Engineer: Our target is a TIGR04540 family protein from Clostridium, possibly just one domain of it, and the binder is a nanobody of 114 residues. I number both chains sequentially as shown, not by an antibody scheme.

Target sequence: MNTYYKNQNDLGIALNFIIDNYWNNNITEKEMIEKINLIIQNNKEKILTKEGYLTVMVHKCGKKRLELISKILKEVT

Starting nanobody: QVQLVETGGGLVQPGGSLRLSCTASGFTFSDKWMTWYRQAPGKQRELVAVISSDGSSTNYTDSVRGRFTISRDNTKNMVYLQMNSLKPEDTAVYYCNVFLGESWGQGTQVTVSS

Here is the predicted structure of the unmutated complex.
């Protein structure tokens, strides 16, 4: 499955759509976590640096969605 | 096999409208989220719109929000893109795909020129 996104705008749209469908009860938490992990694993350099989330991702996703993503990433330790 | 056939492209003046169609086969269409992408010459393919499997949820790239509308008809296995208030920067080949999908059709050319 190809989960690589060429740019941060497309990545933000994809992540936001998954999370928003979870918040609207259209997909389960398991489905959300699975899709989020697949996307993050293949796009990590566009999302994070050693210092935290890249500014473009904060603008595109917003604080609440990134907090949820952070919780998902910590649980996968 | 997944097959995607895009139609409805053409030449239109700025401010005009077009409706793109995508016929899908080779998978259970009603179970899949669907996307429209576009690719301008010399540029990377970019996501334009996404729609959930039952059509209840949509999202758009910022440059088309309010002008483009994605929709679907699960009885016909079709996805649509209504494109209004078209601008020269919308000129591209438009592709539909399954969300996170790897199979691509030939696309349909949209040209917006004064």
């Amino acid at each position: 499955m190809n989960t690589y996104y060429k740019n941060q705008n497309d990545l933000g749209i994809a992540l936001n759509f998954i999370i928003d469908n979870y918040w609207n009860n259209n997909i389960t938490e398991k489905e959300m976590i699975e899709k989020i992990n697949l996307i993050i694993q293949n796009n990590k350099e566009k999302i994070l640096t050693k210092e935290g989330y890249l500014t473009v991702m904060v603008h595109k996703c917003g604080k609440k969605r990134l907090e949820l993503i952070s919780k998902i990433l910590k649980e996968v330790t | 096999q997944v097959q995607l056939v895009e139609t409805g492209g053409g030449l239109v003046q700025p401010g005009g409208s077009l409706r793109l169609s995508c016929t899908a086969s080779g998978f259970t269409f009603s179970d899949k989220w669907m996307t429209w992408y576009r690719q301008a010459p010399g540029k990377q393919r970019e996501l334009v719109a996404v729609i959930s499997s039952d059509g209840s949820s949509t999202n758009y790239t910022d440059s088309v929000r309010g002008r483009f509308t994605i929709s679907r008809d699960n009885t016909k296995n079709m996805v649509y893109l209504q494109m209004n208030s078209l601008k020269p920067e919308d000129t591209a080949v438009y592709y539909c795909n399954v969300f996170l999908g790897e199979s691509w059709g030939q696309g349909t050319q949209v040209t917006v020129s004064s």

How does the starting design sit?

Analyst: Mostly against target helices, with the target's Phe17 at the centre. The binder's Trp33, in CDR1, covers Phe17, Ile18, Asn21 and Ile27. Val50, Ser57 and Asn59, from CDR2 and its edge, also meet Phe17. In CDR3, Phe99 rests on Ala14 and Ile18, while Leu100 and Glu102 reach the target's first residues. The framework helps too: Leu47 hydrogen-bonds through its backbone to Asp10, and Thr61 hydrogen-bonds to Asn9. All of this is computed: a structure prediction model supplies both the poses and the judgments of better or worse, and no laboratory has tested them.

Engineer: Then the first variant is Ser52Gly. Ser52 is in CDR2 and only grazes the target's Phe17 and Asn21. I'd welcome your opinion on whether this substitution pushes the affinity of the binder up or down.

Analyst: Down, by prediction, so the template stays as it is. The model no longer settles on a reliable placement, so there are no new contacts to read. My inference is that glycine costs the little contact serine had and leaves the loop more flexible.

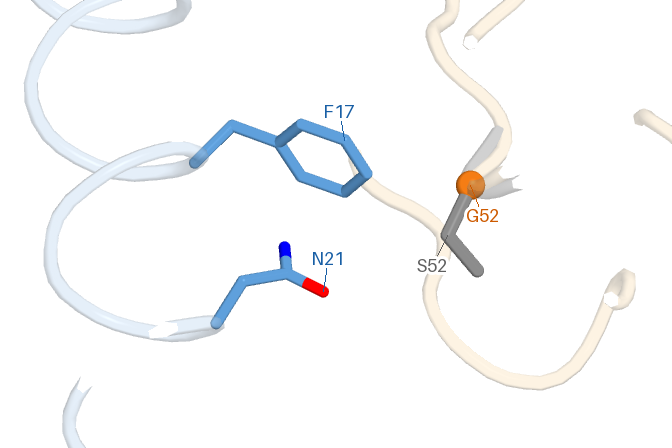
Ser52Gly laid onto the template's pose, with the old side chain in gray, the new one in orange and the target's Phe17 and Asn21 in blue. Dashes in these pictures mark polar contacts in a single prediction; only those that persist from model to model count as bonds in the text.

Engineer: Next, Glu102Gln, near the end of CDR3. Glu102 lies against the target's Met1 and Asn2, and its side chain hydrogen-bonds to the backbone of Asn2. Rate this substitution as a modification to the binder's binding.

Analyst: Harmful, most likely, according to the model, and the template keeps Glu102. Again the predicted placement is unreliable. Glutamine is nearly the same size but has no charge, so the lost negative charge is one suspect. The contacts can't confirm it.

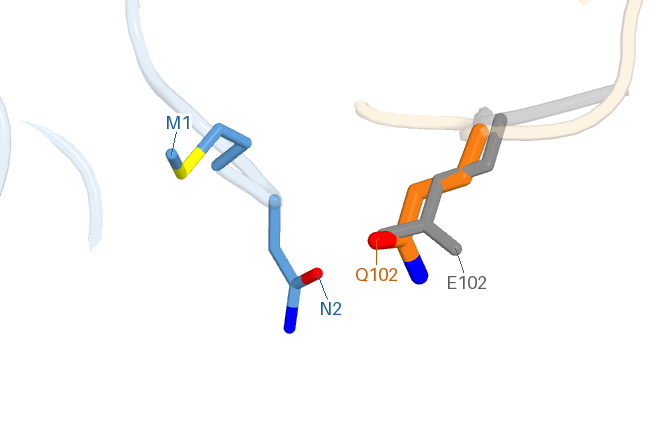
Close-up of Glu102Gln, with the target's Met1 and Asn2.

Engineer: Two residues earlier in CDR3, Leu100 touches the target's Met1, Thr3, Tyr5 and Ile39. The variant is Leu100Met. Is the binding of the binder to the target lower or higher after it?

Analyst: Higher, the model predicts, so Met100 joins the template. The new side chain keeps Met1 and Ile39 but gives up Thr3 and Tyr5, while the backbones of Met100 and the target's Asn2 now share a hydrogen bond. Methionine is a longer, more flexible greasy side chain, which probably suits this mostly hydrophobic patch.

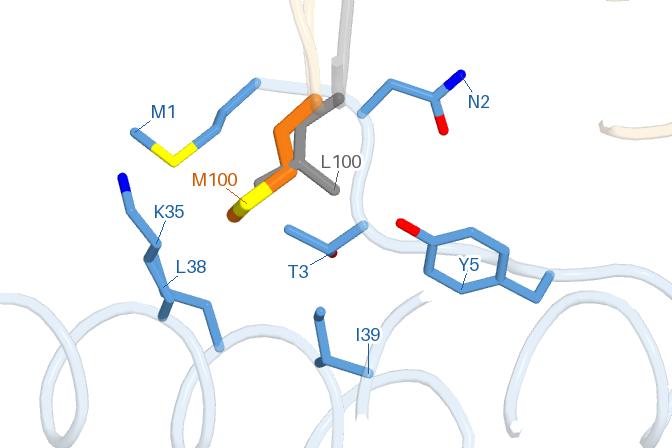
Close-up of Leu100Met, with the target's Met1, Asn2, Thr3, Tyr5, Lys35, Leu38 and Ile39.

Engineer: On that template, Val50 in CDR2 presses against the target's Phe17. Say what Val50Ile does to the interaction with the target.

Analyst: It tightens the interaction, as modelled, and Ile50 is carried forward. Isoleucine still meets Phe17, and neighbouring Ser52 now makes fuller contact with that ring as well. The likely reason is size: one extra carbon gives the phenylalanine more greasy surface to lie against.

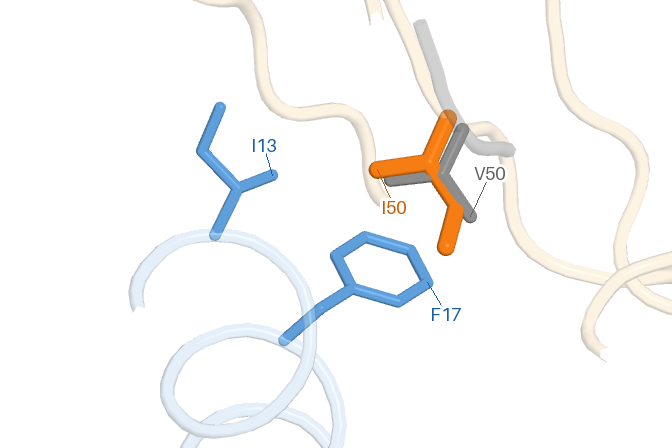
Close-up of Val50Ile, with the target's Ile13 and Phe17.

Engineer: Ser57, further along CDR2, also contacts the target's Phe17. I'd welcome your opinion on whether Ser57Gly pushes the affinity of the binder up or down.

Analyst: Down, and the predicted drop is large, so Ser57 stays. Gly57 has no lasting contact with the target. Glycine has no side chain to offer Phe17, which probably accounts for part of the loss, though a drop this size seems more than one small contact should cost.

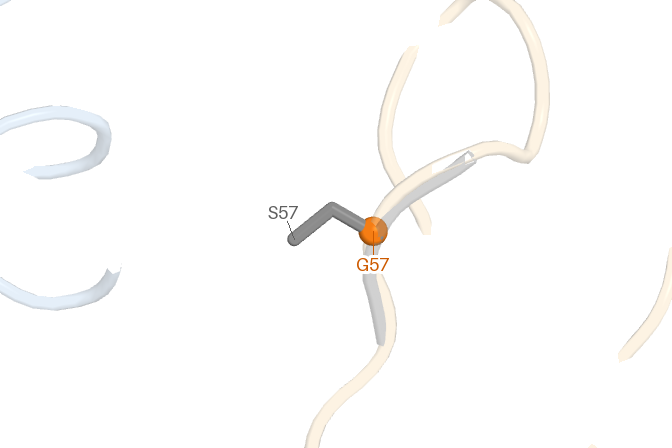
Close-up of Ser57Gly, with the old binder laid onto the new pose and no target residue near enough to be drawn.

Engineer: Back to position 52, where the template's serine now rests on the target's Phe17. The variant is Ser52Glu. Rate it as a modification to the binder's binding.

Analyst: Harmful, most likely, by the model's reckoning, and the template is unchanged. The binder takes up a different pose, in which Glu52 lies near the target's Glu67. Two negative charges repel each other, and a charged group is also a poor partner for Phe17. Either could contribute.

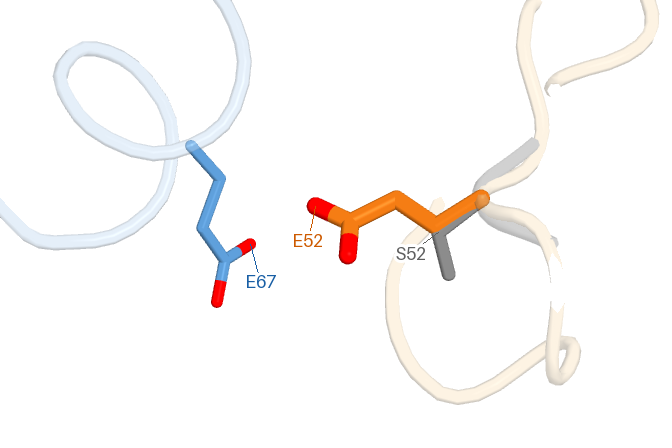
Close-up of Ser52Glu, with the old binder laid onto the new pose and the target's Glu67.

Engineer: Phe99, in CDR3, sits against the target's Ala14 and Ile18. Is the binding of the binder to the target lower or higher after Phe99Ile?

Analyst: Lower, and by a wide margin in the prediction. Phe99 stays. The model can't place this variant dependably, so no replacement contacts can be described. Isoleucine is still hydrophobic, which suggests that greasiness alone isn't enough here and that the broad, flat aromatic ring matters.

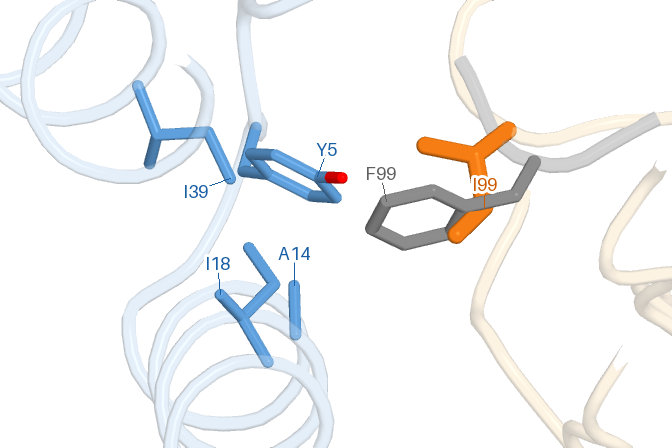
Phe99Ile laid onto the template's pose, with the target's Tyr5, Ala14, Ile18 and Ile39.

Engineer: Ile51 is in CDR2, beside Ile50, but has only marginal contact with the target's Phe17. Say what Ile51Ser does to the interaction with the target.

Analyst: Nothing notable; the interaction is predicted to hold. With no gain, the template keeps Ile51. Serine has the same marginal contact with Phe17. A side chain that contributes so little at the interface can probably change from greasy to polar without much consequence for binding.

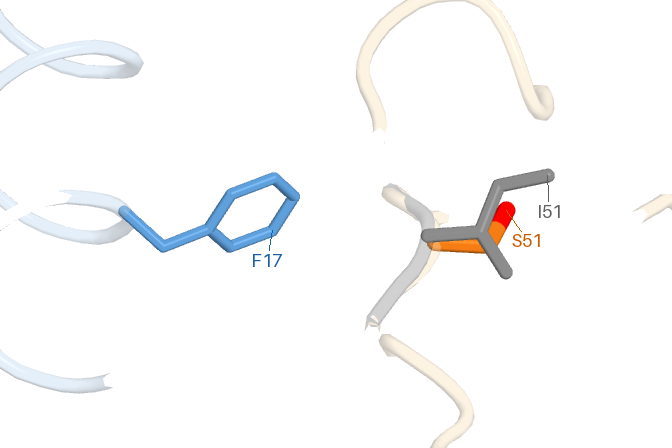
Close-up of Ile51Ser, with the target's Phe17.

Engineer: The same position can also take a hydrophobic swap, Ile51Leu, starting from that same slight contact with Phe17. I'd welcome your opinion on whether it pushes the affinity of the binder up or down.

Analyst: Neither direction, it seems from the prediction, and Ile51 remains. Leu51 touches Phe17 as lightly as isoleucine did. Ser52 loses its contact with that ring, yet the overall judgment hardly moves. As with serine, the likely reason is that this side chain has little role in the interface.

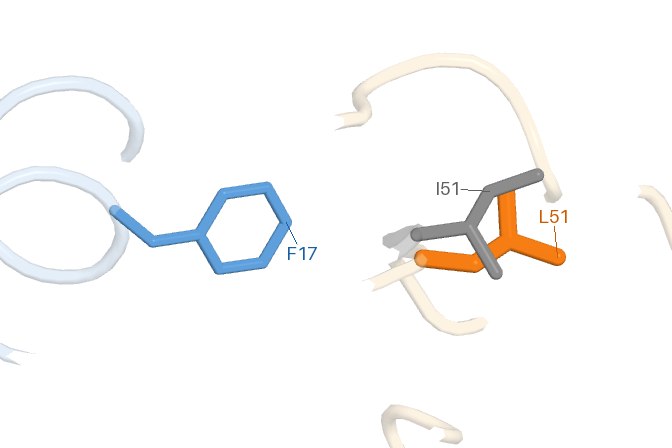
Close-up of Ile51Leu, with the target's Phe17.

Engineer: Trp33, in CDR1, has the widest reach: the target's Phe17, Ile18, Asn21 and Ile27. Rate Trp33Leu as a modification to the binder's binding.

Analyst: Harmful, most likely, and severely so in the model. The template keeps Trp33. No trustworthy pose emerges for the variant. Leucine is hydrophobic but much smaller and not aromatic, so it probably can't cover the surface that tryptophan spans.

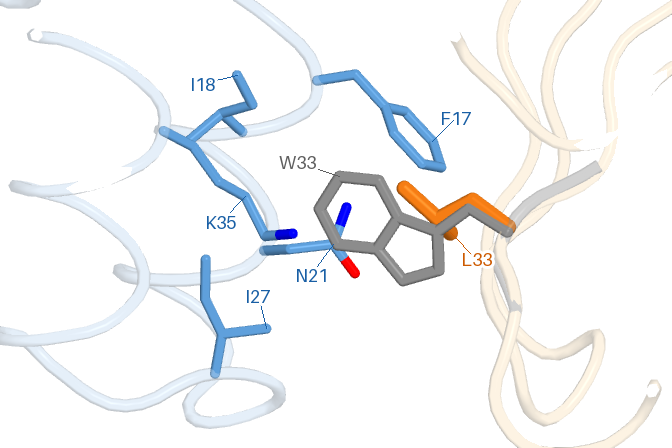
Trp33Leu laid onto the template's pose, with the target's Phe17, Ile18, Asn21, Ile27 and Lys35.

Engineer: At position 57, where serine meets Phe17, there is also a longer polar option, Ser57Gln. Is the binding of the binder to the target lower or higher after it?

Analyst: Neither; essentially the same, as predicted, so serine stays. Gln57 keeps Phe17, adds contact with Asn21 and Asn24, and hydrogen-bonds to Asn24. Those extras bring no predicted benefit. Perhaps holding a long, flexible side chain in place costs about what the new contacts return.

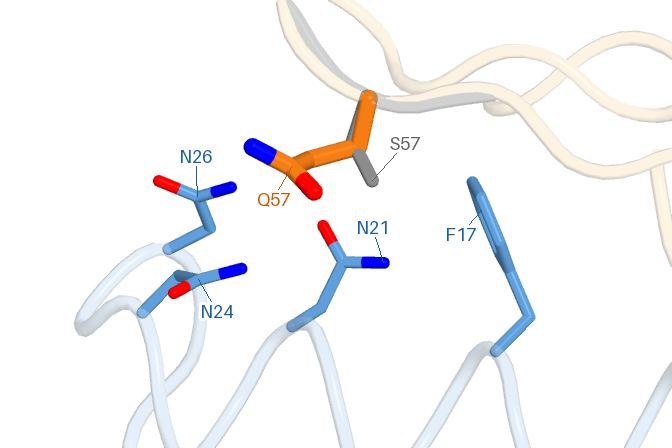
Close-up of Ser57Gln, with the target's Phe17, Asn21, Asn24 and Asn26.

Engineer: Ile50, already in the template, lies against the target's Phe17. Say what Ile50Arg does to the interaction with the target.

Analyst: It loosens the interaction, the model suggests, and Ile50 stays. The pose shifts: Arg50 hydrogen-bonds to the target's Tyr22 and lies against Trp23, away from Phe17. A long, charged side chain is probably a poor fit for the greasy spot that isoleucine occupies.

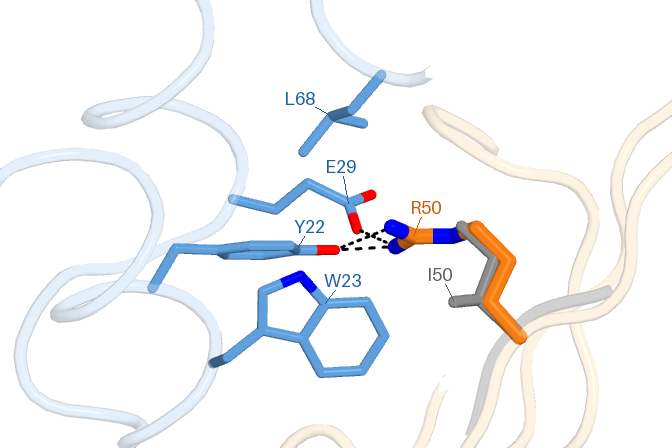
Close-up of Ile50Arg, with the old binder laid onto the new pose and the target's Tyr22, Trp23, Glu29 and Leu68.

Engineer: Asn59, at the far end of CDR2, touches the target's Ile13 and Phe17. I'd welcome your opinion on whether Asn59Asp pushes the affinity of the binder up or down.

Analyst: Up, by prediction, and Asp59 enters the template. The contacts don't explain it. Asp59 keeps Phe17 but loses Ile13, and Met100 loses touch with Thr3. The substitution adds a negative charge at nearly constant size, but no new salt bridge appears, so I'd leave the cause open.

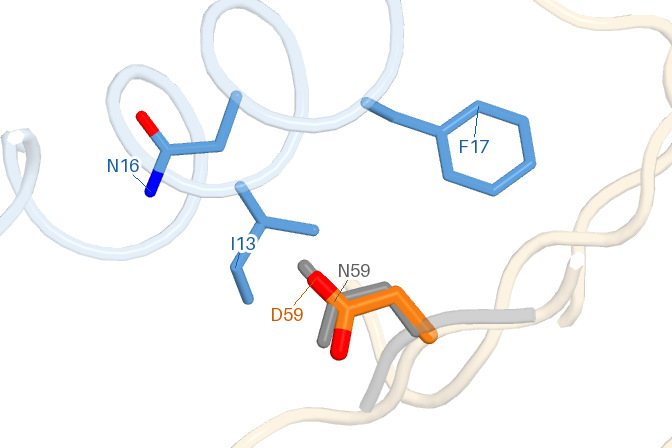
Close-up of Asn59Asp, with the target's Ile13, Asn16 and Phe17.

Engineer: With Asp59 in place, Ser57 touches Phe17 and also hydrogen-bonds to the target's Asn21 and Asn26. That makes Ser57Gly worth asking about again on this template. Rate it as a modification to the binder's binding.

Analyst: Harmful, most likely, in the model's view, though the drop isn't as large as on the earlier template. Ser57 stays. Gly57 keeps only a faint contact with Phe17. Without a side chain, it can't make serine's hydrogen bonds, which is a plausible reason for the loss.

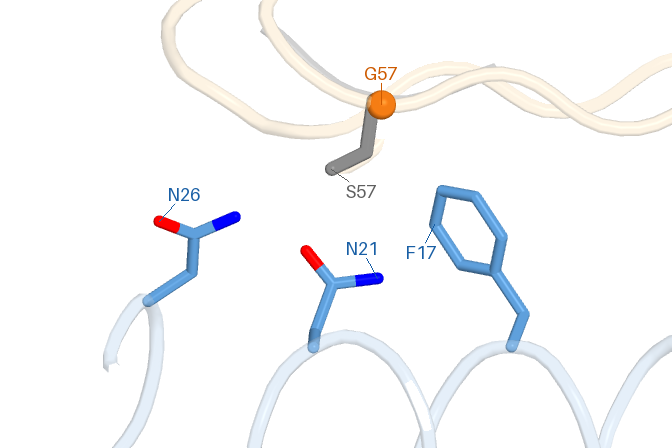
Close-up of Ser57Gly on the later template, with the target's Phe17, Asn21 and Asn26.

Engineer: Position 50 again, where isoleucine rests on Phe17. Is the binding of the binder to the target lower or higher after Ile50Thr?

Analyst: Lower, with a large predicted loss, so isoleucine remains. The variant has no dependable pose. Threonine is close to valine in size and shape, and valine was workable here, so the added polarity is the likelier problem beside Phe17.

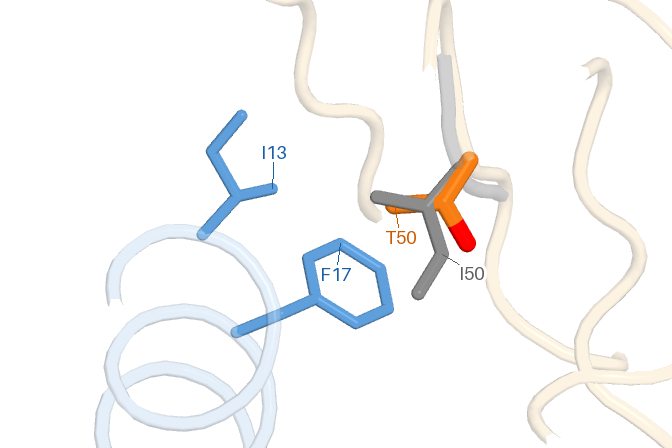
Ile50Thr laid onto the template's pose, with the target's Ile13 and Phe17.

Engineer: Position 52 still has its original serine, in contact with Phe17. Say what Ser52Leu does to the interaction with the target.

Analyst: It tightens the interaction, as computed, and Leu52 is carried forward. Leucine holds Phe17 and extends to Asn21 and Asn26. Elsewhere, Trp33 gives up Asn21 and gains Lys35, and Met100 touches Thr3 again. The probable reason is a larger greasy side chain covering more of the surface around Phe17.

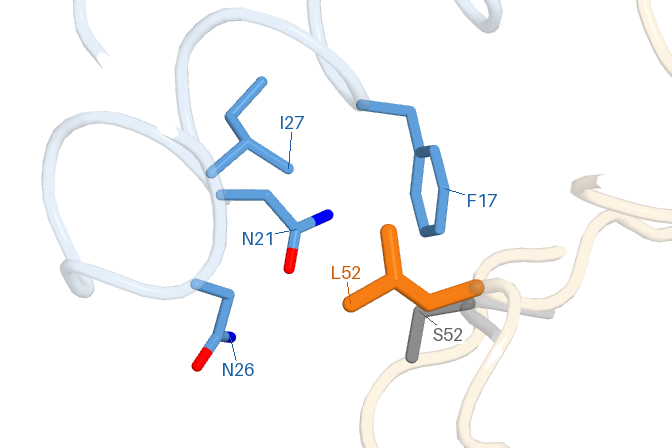
Close-up of Ser52Leu, with the target's Phe17, Asn21, Asn26 and Ile27.

Engineer: Glu102 now contacts the target's Met1 and Asn2, with its side chain hydrogen-bonded to the backbone of Met1. I'd welcome your opinion on whether Glu102Ser pushes the affinity of the binder up or down.

Analyst: Neither direction, it seems from the model, so the template keeps Glu102. Ser102 has only slight contact with Met1 and Asn2, yet little changes overall. Serine removes the charge just as glutamine did, so charge alone can't explain both results. The templates differ, and the contacts don't settle the matter.

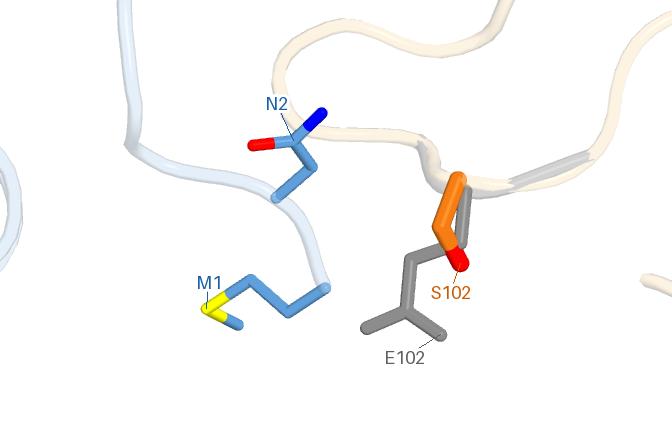
Close-up of Glu102Ser, with the target's Met1 and Asn2.

Engineer: Where does that leave the best design?

Analyst: It is the current template, with four substitutions: Val50Ile, Ser52Leu, Asn59Asp and Leu100Met. It is predicted to be far better than the start, and the model is confident of its interface.

Final nanobody: QVQLVETGGGLVQPGGSLRLSCTASGFTFSDKWMTWYRQAPGKQRELVAIILSDGSSTDYTDSVRGRFTISRDNTKNMVYLQMNSLKPEDTAVYYCNVFMGESWGQGTQVTVSS

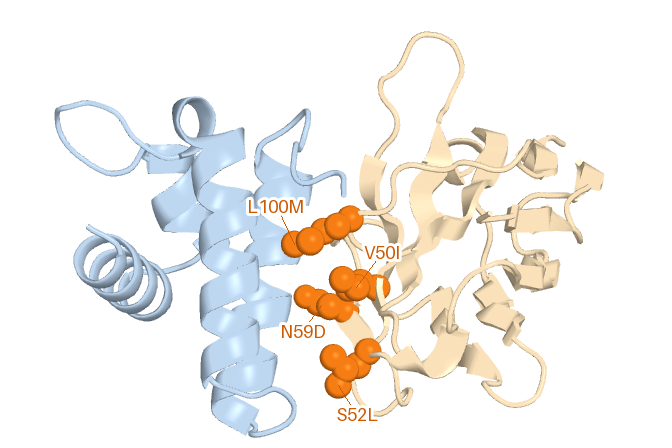
The whole final complex, with the target in pale blue, the binder in pale orange and the side chains that differ from the start as orange spheres.

Engineer: What does this target want from a binder?

Analyst: Above all, the predictions favor a greasy, well-filled surface around the target's Phe17. Large aromatics anchor it: tryptophan at 33 and phenylalanine at 99, since a smaller aliphatic residue at either costs a great deal. Position 50 wants an aliphatic side chain, with isoleucine ahead of valine; threonine and arginine both do worse. Position 52 favors leucine, while glycine and glutamate fall short, though those two were tried on earlier templates.

At 57, keep a side chain that can touch Phe17. Serine and glutamine come out level, and glycine loses on both templates. Methionine is preferred to leucine at 100, near the target's Met1 and Ile39. Aspartate beats asparagine at 59, for reasons the contacts don't reveal.

Position 51 tolerates change, so it offers little leverage. Position 102 remains uncertain: glutamine hurts on the starting template, but serine is neutral on a later one. The framework contacts from Gln44, Leu47 and Thr61 persist in the final pose, but no substitution tests them, so keeping them is simply the cautious choice. What to avoid is clearer: charge or added polarity at position 50, negative charge at 52, and glycine at 52 or 57.